Side-chain swaps in a minibinder against a bacterial peroxiredoxin

The target was a bacterial glutathione-dependent peroxiredoxin.

Target sequence: MTIVAGQNMPSANFQIKSDEGINAFSTDDYFKDCRVVMFAVPGAFTPTCSARHMPSYLEHADALKQAGIDKIACLSINDAHVMHAWGETNQADGIIDMIADMDGSFSRALGIEVNMGAILGKRATRCAMIVDNGLVTHVLMEEPGEFVVSSAENVLATLNA

Starting binder sequence: MSKHEARLAQMRAQAREALEEGDYKGFAAQVEIVAMYAVAHGLDGSAFDIPREELEKNRDGLSEEFVKKAREAIEMHQEDFAIAREELARQ

Predicted structure:
């Protein structure tokens, strides 16, 4: 079942790599006492993710913070080394938390895992969500192959509505 | 042919099936798969000839609006592909 607004963030674990090592987080700890925009992508270093999705959040990070967002997170079914490298390549350190969902369990708990066949395997569906102290208040789900609703611009519009 | 021959043939078949069914979302999803595959395997932009050729072959059964959107999807993903290739080259 795909996550919908009004539900709490499911119990799951994920990793974030920094220069000092790989740290594990639970959803209970990560989302507690803060407002998070989390966007999910089919993969680090992939076309639309690199060309459009992550750049929109980098460009609008300050505006999101001014609108009350405490953390900006990128979720992908990749290992922590790949997510960290992708964040560094795009100068996202200190701006976007690069969440590695290496075994796909967080994406499955969210109901956003999609099978992209033997060629690409299991991936997260492109989307964005706004989470307030663990409560999912908005889910902005993309149709396959599109980038329309999950951009930072649309998240800002949603926050200001 | 290359090690990618069977995979490219599969991608062509999937694009064709979506177009024959008038399934825009299935076609757009397949164009993204072509882009991701091409980046992953260092293919050049000719990989996008696959969805382009299938679209032109099947255009008579599709609305003008569908064909316009499908062409735009191919262009978007090809542009994004080129950017992702440049990103990897900076590694």
């Amino acid at each position: 079942m795909t996550i919908v607004a009004g539900q709490n963030m499911p119990s799951a674990n994920f990793q974030i790599k920094s220069d000092e090592g790989i740290n594990a987080f639970s959803t209970d700890d990560y989302f507690k006492d803060c407002r998070v925009v989390m966007f999910a992508v089919p993969g680090a270093f992939t076309p639309t993710c690199s060309a459009r999705h992550m750049p929109s959040y980098l460009e609008h990070a300050d505006a999101l913070k001014q609108a009350g967002i405490d953390k900006i997170a990128c979720l992908s079914i990749n290992d922590a080394h790949v997510m960290h490298a992708w964040g560094e390549t795009n100068q996202a350190d200190g701006i976007i938390d690069m969440i590695a969902d290496m075994d796909g369990s967080f994406s499955r708990a969210l109901g956003i895992e999609v099978n992209m066949g033997a060629i690409l395997g299991k991936r997260a569906t492109r989307c964005a969500m706004i989470v307030d102290n663990g409560l999912v208040t908005h889910v902005l789900m993309e149709e396959p192959g599109e980038f329309v609703v999950s951009s930072a611009e649309n998240v800002l519009a949603t926050l200001n509505a | 042919m290359s090690k990618h021959e069977a995979r490219l043939a599969q991608m062509r078949a999937q694009a064709r099936e979506a177009l024959e069914e008038g399934d825009y979302k299935g076609f757009a999803a397949q164009v993204e798969i072509v882009a991701m595959y091409a980046v992953a395997h260092g293919l050049d932009g000719s990989a996008f000839d696959i969805p382009r050729e299938e679209l032109e072959k099947n255009r008579d059964g599709l609305s003008e609006e569908f064909v316009k959107k499908a062409r735009e999807a191919i262009e978007m993903h090809q542009e994004d592909f080129a950017i992702a290739r440049e990103e990897l080259a900076r590694q």

All structures here were modeled, so every effect on binding is a prediction rather than a measurement.

The first design made the binder swap E87M, and predicted affinity rose sharply. The glutamate, in helix 4, had hydrogen bonded to target S50 and N90 and rested against F45 and T89. Methionine simply lay against target S50, while binder M36 gained contact with target P47. Possibly the old hydrogen bonds had not repaid the cost of partly burying a charge. This design became the baseline.

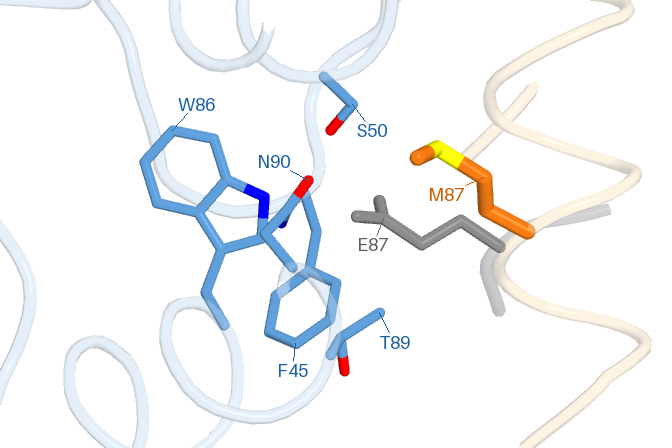
E87M is shown with the old side chain in gray, the new one in orange, and target F45, S50, W86, T89 and N90 in blue. Only one of the repeated predictions is pictured each time, with dashes for its possible hydrogen bonds; a bond that most other predictions lack is treated as absent in the text.

With A28S+D60G+A73K added, computed binding went up substantially. Serine 28, in helix 2, turned a glancing contact into a hydrogen bond to the backbone of target P144. Lysine 73, in helix 4, formed a salt bridge with target E146, where alanine had made no lasting contact. Loop position 60 engaged the target neither before nor after. The new polar contacts may have helped, though neither was tested alone. All three swaps joined E87M in the baseline.

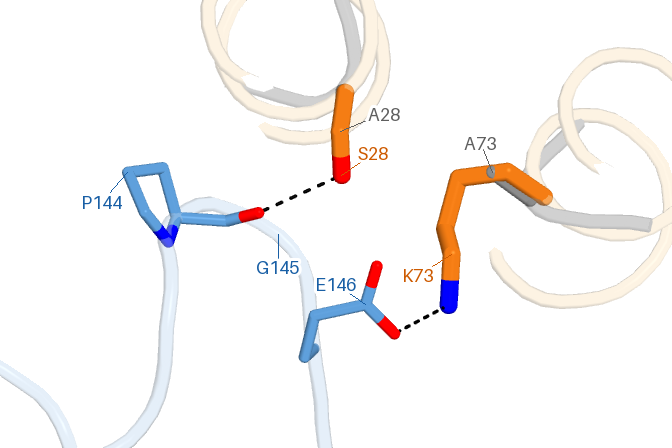
A28S and A73K are shown with target P144, G145 and E146.

Next came D80Y, and predicted affinity fell steeply. This helix 4 aspartate had nestled among target P47, T48, A51 and R52, hydrogen bonding to T48 and pairing with the charge of R52. The variant could not be placed reliably, but a bulky neutral ring probably suited neither the space nor the charge. The baseline was kept.

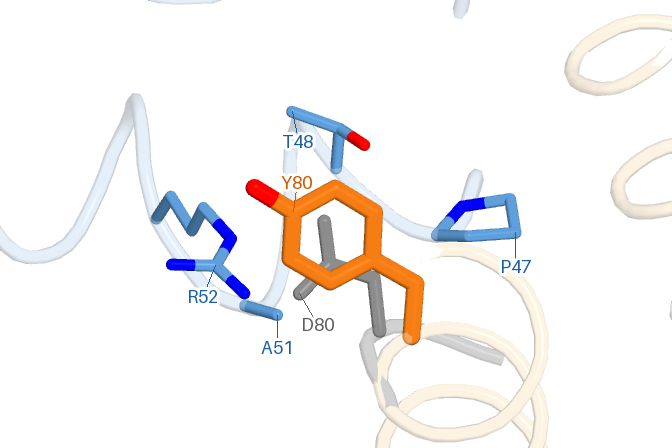
D80Y is overlaid on the earlier design's pose, beside target P47, T48, A51 and R52.

R7D+A29M+M76E sent computed binding far down. Binder position 7 still touched target I119, and position 29 remained peripheral. In helix 4, however, a methionine lying against target R52 became a carboxylate near target E146, and binder H77 no longer rested on target G145. Charge repulsion was a plausible cause, although the other swaps may have contributed.

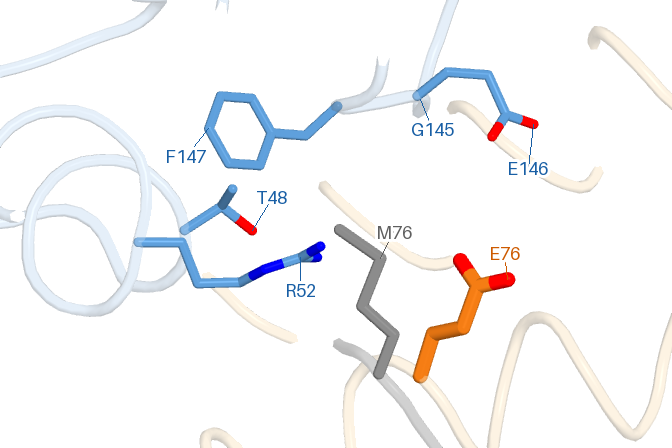
M76E is shown with target T48, R52, G145, E146 and F147.

For A29L+M87W+Q91R, predicted affinity fell far below the baseline. Leucine 29 only grazed the target, tryptophan 87 met target T89 and N90 instead of S50, and the binder's terminal residue lost its hydrogen bond to T89. Binder H77 also lost its hydrogen bond to target T48 and its packing against G145. The larger side chains may have shifted how helix 4 sat.

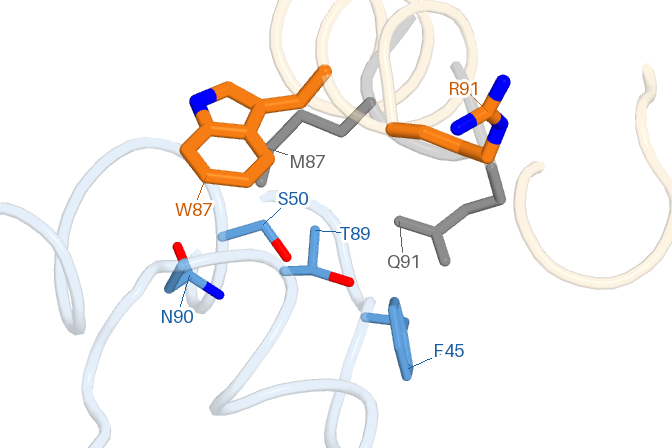
M87W and Q91R are shown with target F45, S50, T89 and N90.

Computed binding went down sharply with Q10E+Y24M+K57R. Glutamate 10, in helix 1, made fuller contact with target I119, while binder residues 24 and 57 had no stable target partner. Elsewhere, binder S28 moved its hydrogen bond from target P144 to G145, and binder E32 and M76 lost their packing against target G145 and R52, respectively. These scattered changes did not clearly explain so large a drop.

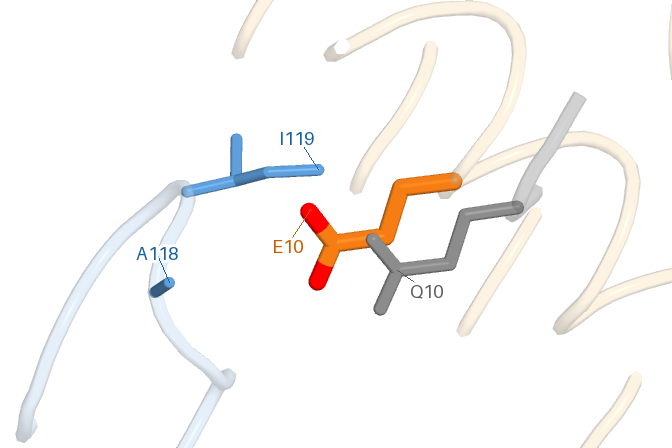
Q10E is shown with target A118 and I119.

The design R7V+A29K+H77Y brought a large fall in predicted affinity. Contacts at binder positions 7 and 29 changed little. Tyrosine 77, in helix 4, kept histidine's hydrogen bond to the backbone of target G145 but lost the one to T48. Binder S28, E32 and A84 also lost contacts. Histidine, with two ring nitrogens, may have bridged these target segments in a way tyrosine could not, though that swap was not isolated.

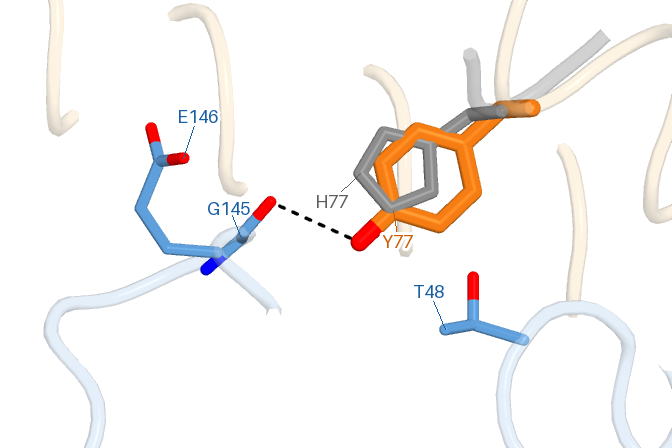
H77Y is shown with target T48, G145 and E146.

After S28A+V39H+L88K, computed binding stayed about level. Alanine 28 gave up the hydrogen bond to target P144, lysine 88 lost leucine's contact with target F45, and binder M76 left target R52. Histidine 39, in helix 2, kept contact with target P47 and added a hydrogen bond to the F45 backbone. Gains and losses may have cancelled, or each may have been small. These swaps were not carried forward.

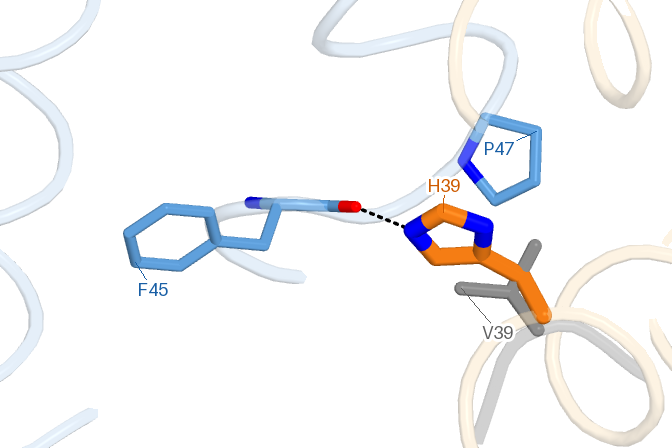
V39H is shown with target F45 and P47.

When M76E was made alone, predicted affinity fell heavily. The model gave no trustworthy arrangement of the complex, but this swap evidently sufficed for a large loss without R7D or A29M. Although glutamate might seem a natural partner for target R52, the earlier model had put it near target E146. Neutral methionine probably lay along the arginine without that repulsion.

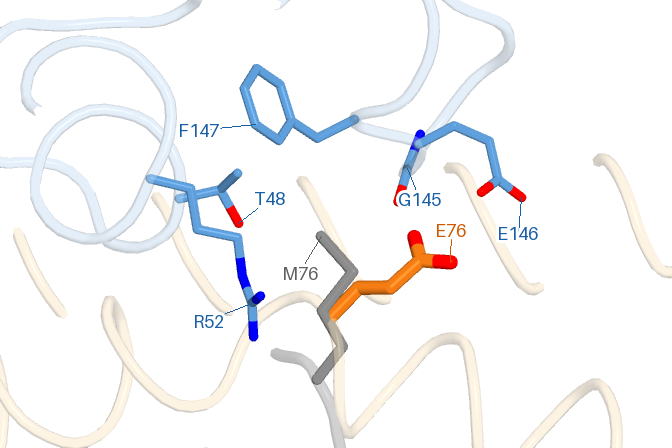
M76E is overlaid on the earlier design's pose, beside target T48, R52, G145, E146 and F147.

With E32D+I83L+A84S, computed binding went far down. In the baseline, binder E32 formed a salt bridge from helix 2 to target R126, while binder I83 and A84 covered target A51 and P47. The variant's placement was too uncertain to read new contacts. A shorter acid, altered branching or a hydroxyl beside proline could each have hurt.

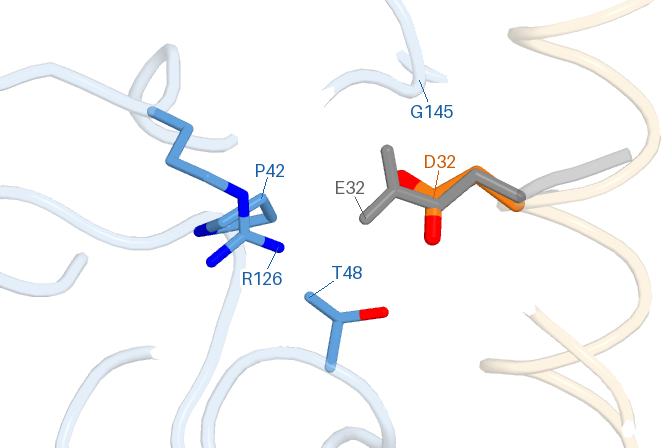
E32D is shown with target P42, T48, R126 and G145.

The single swap I33M left predicted affinity essentially unchanged. This helix 2 residue traded contact with target L120 for neighboring I119, suggesting that the hydrophobic patch accepted either nonpolar side chain. The baseline retained isoleucine.

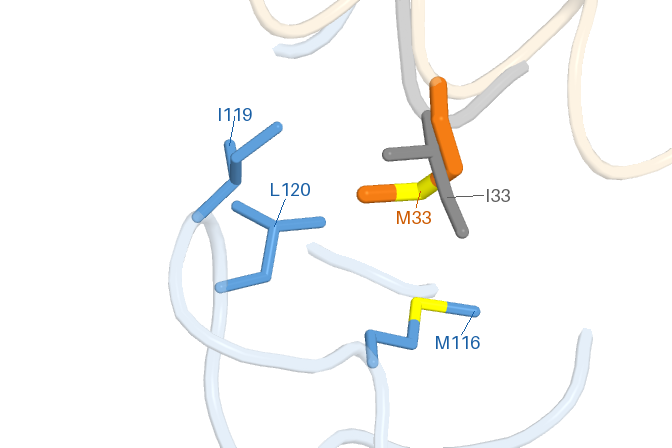
I33M is shown with target M116, I119 and L120.

R7K+E32D+Q91F followed, and predicted affinity fell greatly. Lysine 7 added a hydrogen bond to the backbone of target A118, and phenylalanine 91 exchanged a hydrogen bond to target T89 for contact with F45 and A85. Aspartate 32, however, lost the salt bridge to target R126, and binder S28 and H77 lost hydrogen bonds. Both designs containing E32D fared poorly, suggesting that glutamate's reach mattered, though neither isolated it.

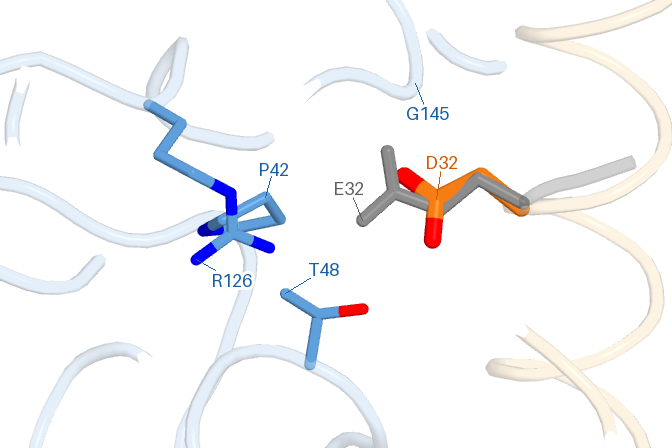
E32D is shown beside target P42, T48, R126 and G145.

On its own, V39N took computed binding down a long way. Like histidine earlier, asparagine touched target P47 and hydrogen bonded to the F45 backbone. Here, though, binder A35 came away from target P47, and binder H77 lost its bond to target T48 and its packing against G145. The new hydrogen bond apparently did not make up for a poorer fit elsewhere.

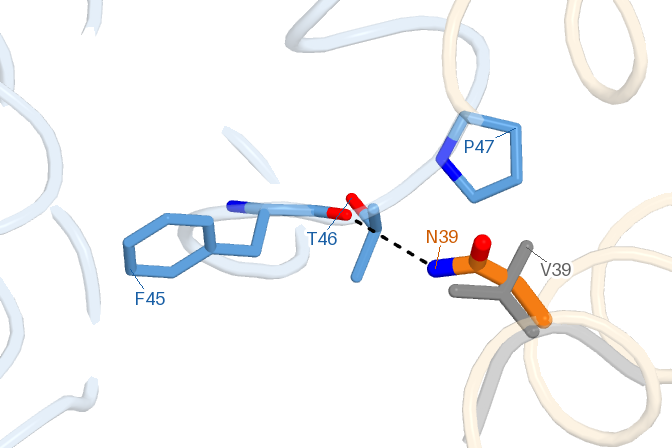
V39N is shown with target F45, T46 and P47.

In the design E32Q+Y37N+D80E, predicted affinity fell sharply. Glutamine 32 hydrogen bonded to the backbone of target G145 but lacked the charge to pair with R126. Asparagine 37, in helix 2, only brushed target I119, which tyrosine had covered. Glutamate 80 reproduced aspartate's contacts, yet binder M76 left target R52 and binder H77 lost its bond to target T48. Any of the swaps could have contributed.

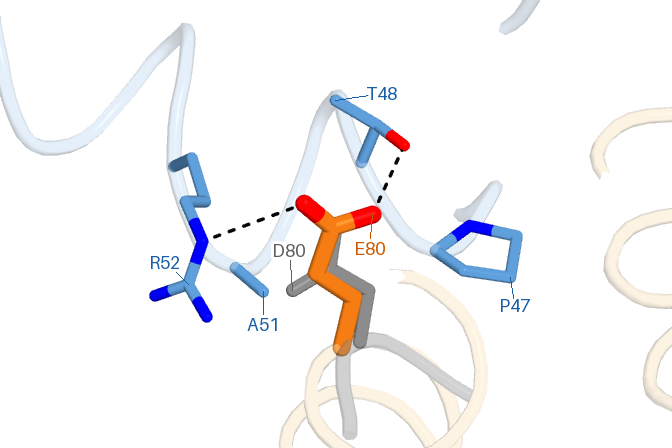
D80E is shown with target P47, T48, A51 and R52.

With V39A, computed binding went down, though less than with asparagine. Alanine still touched target P47, so the partner was unchanged. Valine's extra methyl groups presumably covered the proline ring more fully.

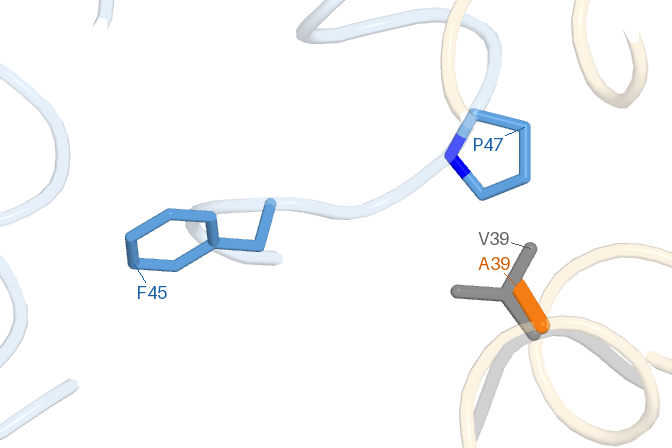
V39A is shown with target F45 and P47.

K25E+A29L+D80E produced a steep fall in predicted affinity. In helix 2, glutamate 25 touched target P144 but replaced a salt bridge to target E143 with like charges side by side. Leucine 29 again made only marginal contact. Glutamate 80 kept its partners, while binder H77 again lost its bond to target T48, along with its packing against G145. Charge reversal was a likely cause, but the longer acid at 80 may also have disturbed its neighbor.

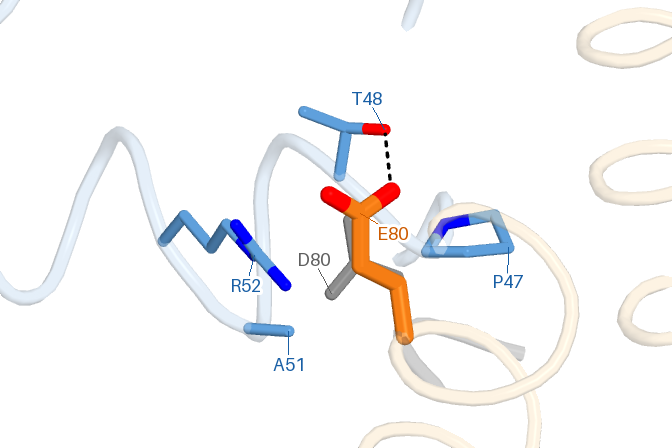
D80E is shown beside target P47, T48, A51 and R52.

Under L88I, computed binding held roughly steady. Both isomers lay against target F45 from the end of helix 4, so branching seemed to matter little there. Leucine was retained.

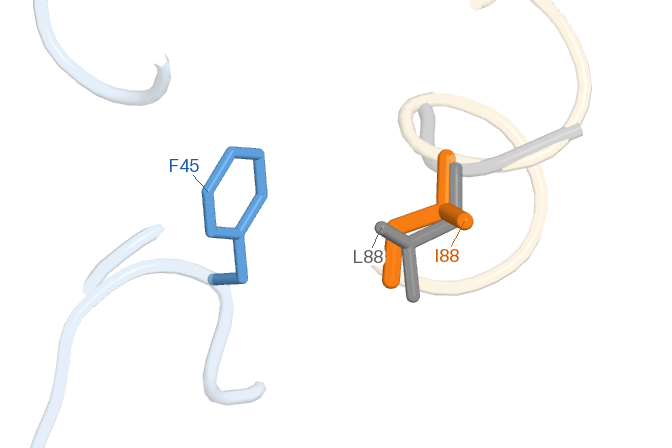
L88I is shown with target F45.

The best design overall was A28S+D60G+A73K+E87M, with a confidently modeled interface and a predicted affinity far above that of the start.

Final binder sequence: MSKHEARLAQMRAQAREALEEGDYKGFSAQVEIVAMYAVAHGLDGSAFDIPREELEKNRGGLSEEFVKKAREKIEMHQEDFAIAREMLARQ

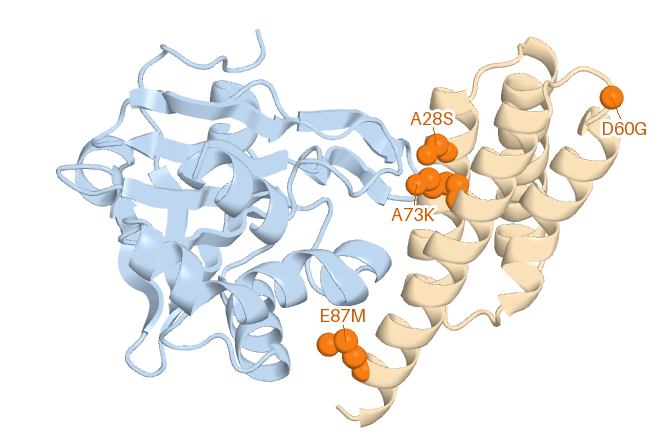
The final complex is shown with the target in pale blue, the binder in pale orange, and side chains differing from the start as orange spheres.

Taken together, the predictions favored a binder whose helix 4 fitted closely around target T48 and R52. That meant a short acid at binder position 80, neutral methionine at 76 and methionine rather than glutamate at 87, each supported by a single swap. Histidine at 77, bridging target T48 and G145, also appeared important, since many poorer designs lost some of its contacts.

On helix 2, the favored design met target P47 with binder A35 and V39, and the target's M116, I119 and L120 patch with binder I33, M36 and Y37. Similar nonpolar residues were tolerated at binder positions 33 and 88. Combined swaps pointed to complementary charges as well: lysines at 25 and 73 facing target E143 and E146, and glutamate at 32 reaching target R126. Serine 28 offered a hydrogen bond but seemed dispensable in one combination.

The predictions argued against acids near target E143 or E146, tyrosine at binder position 80, alanine or asparagine at 39 and, less certainly, a shortened or neutral residue at 32. An added hydrogen bond was no guarantee of better computed binding when existing contacts were lost with it.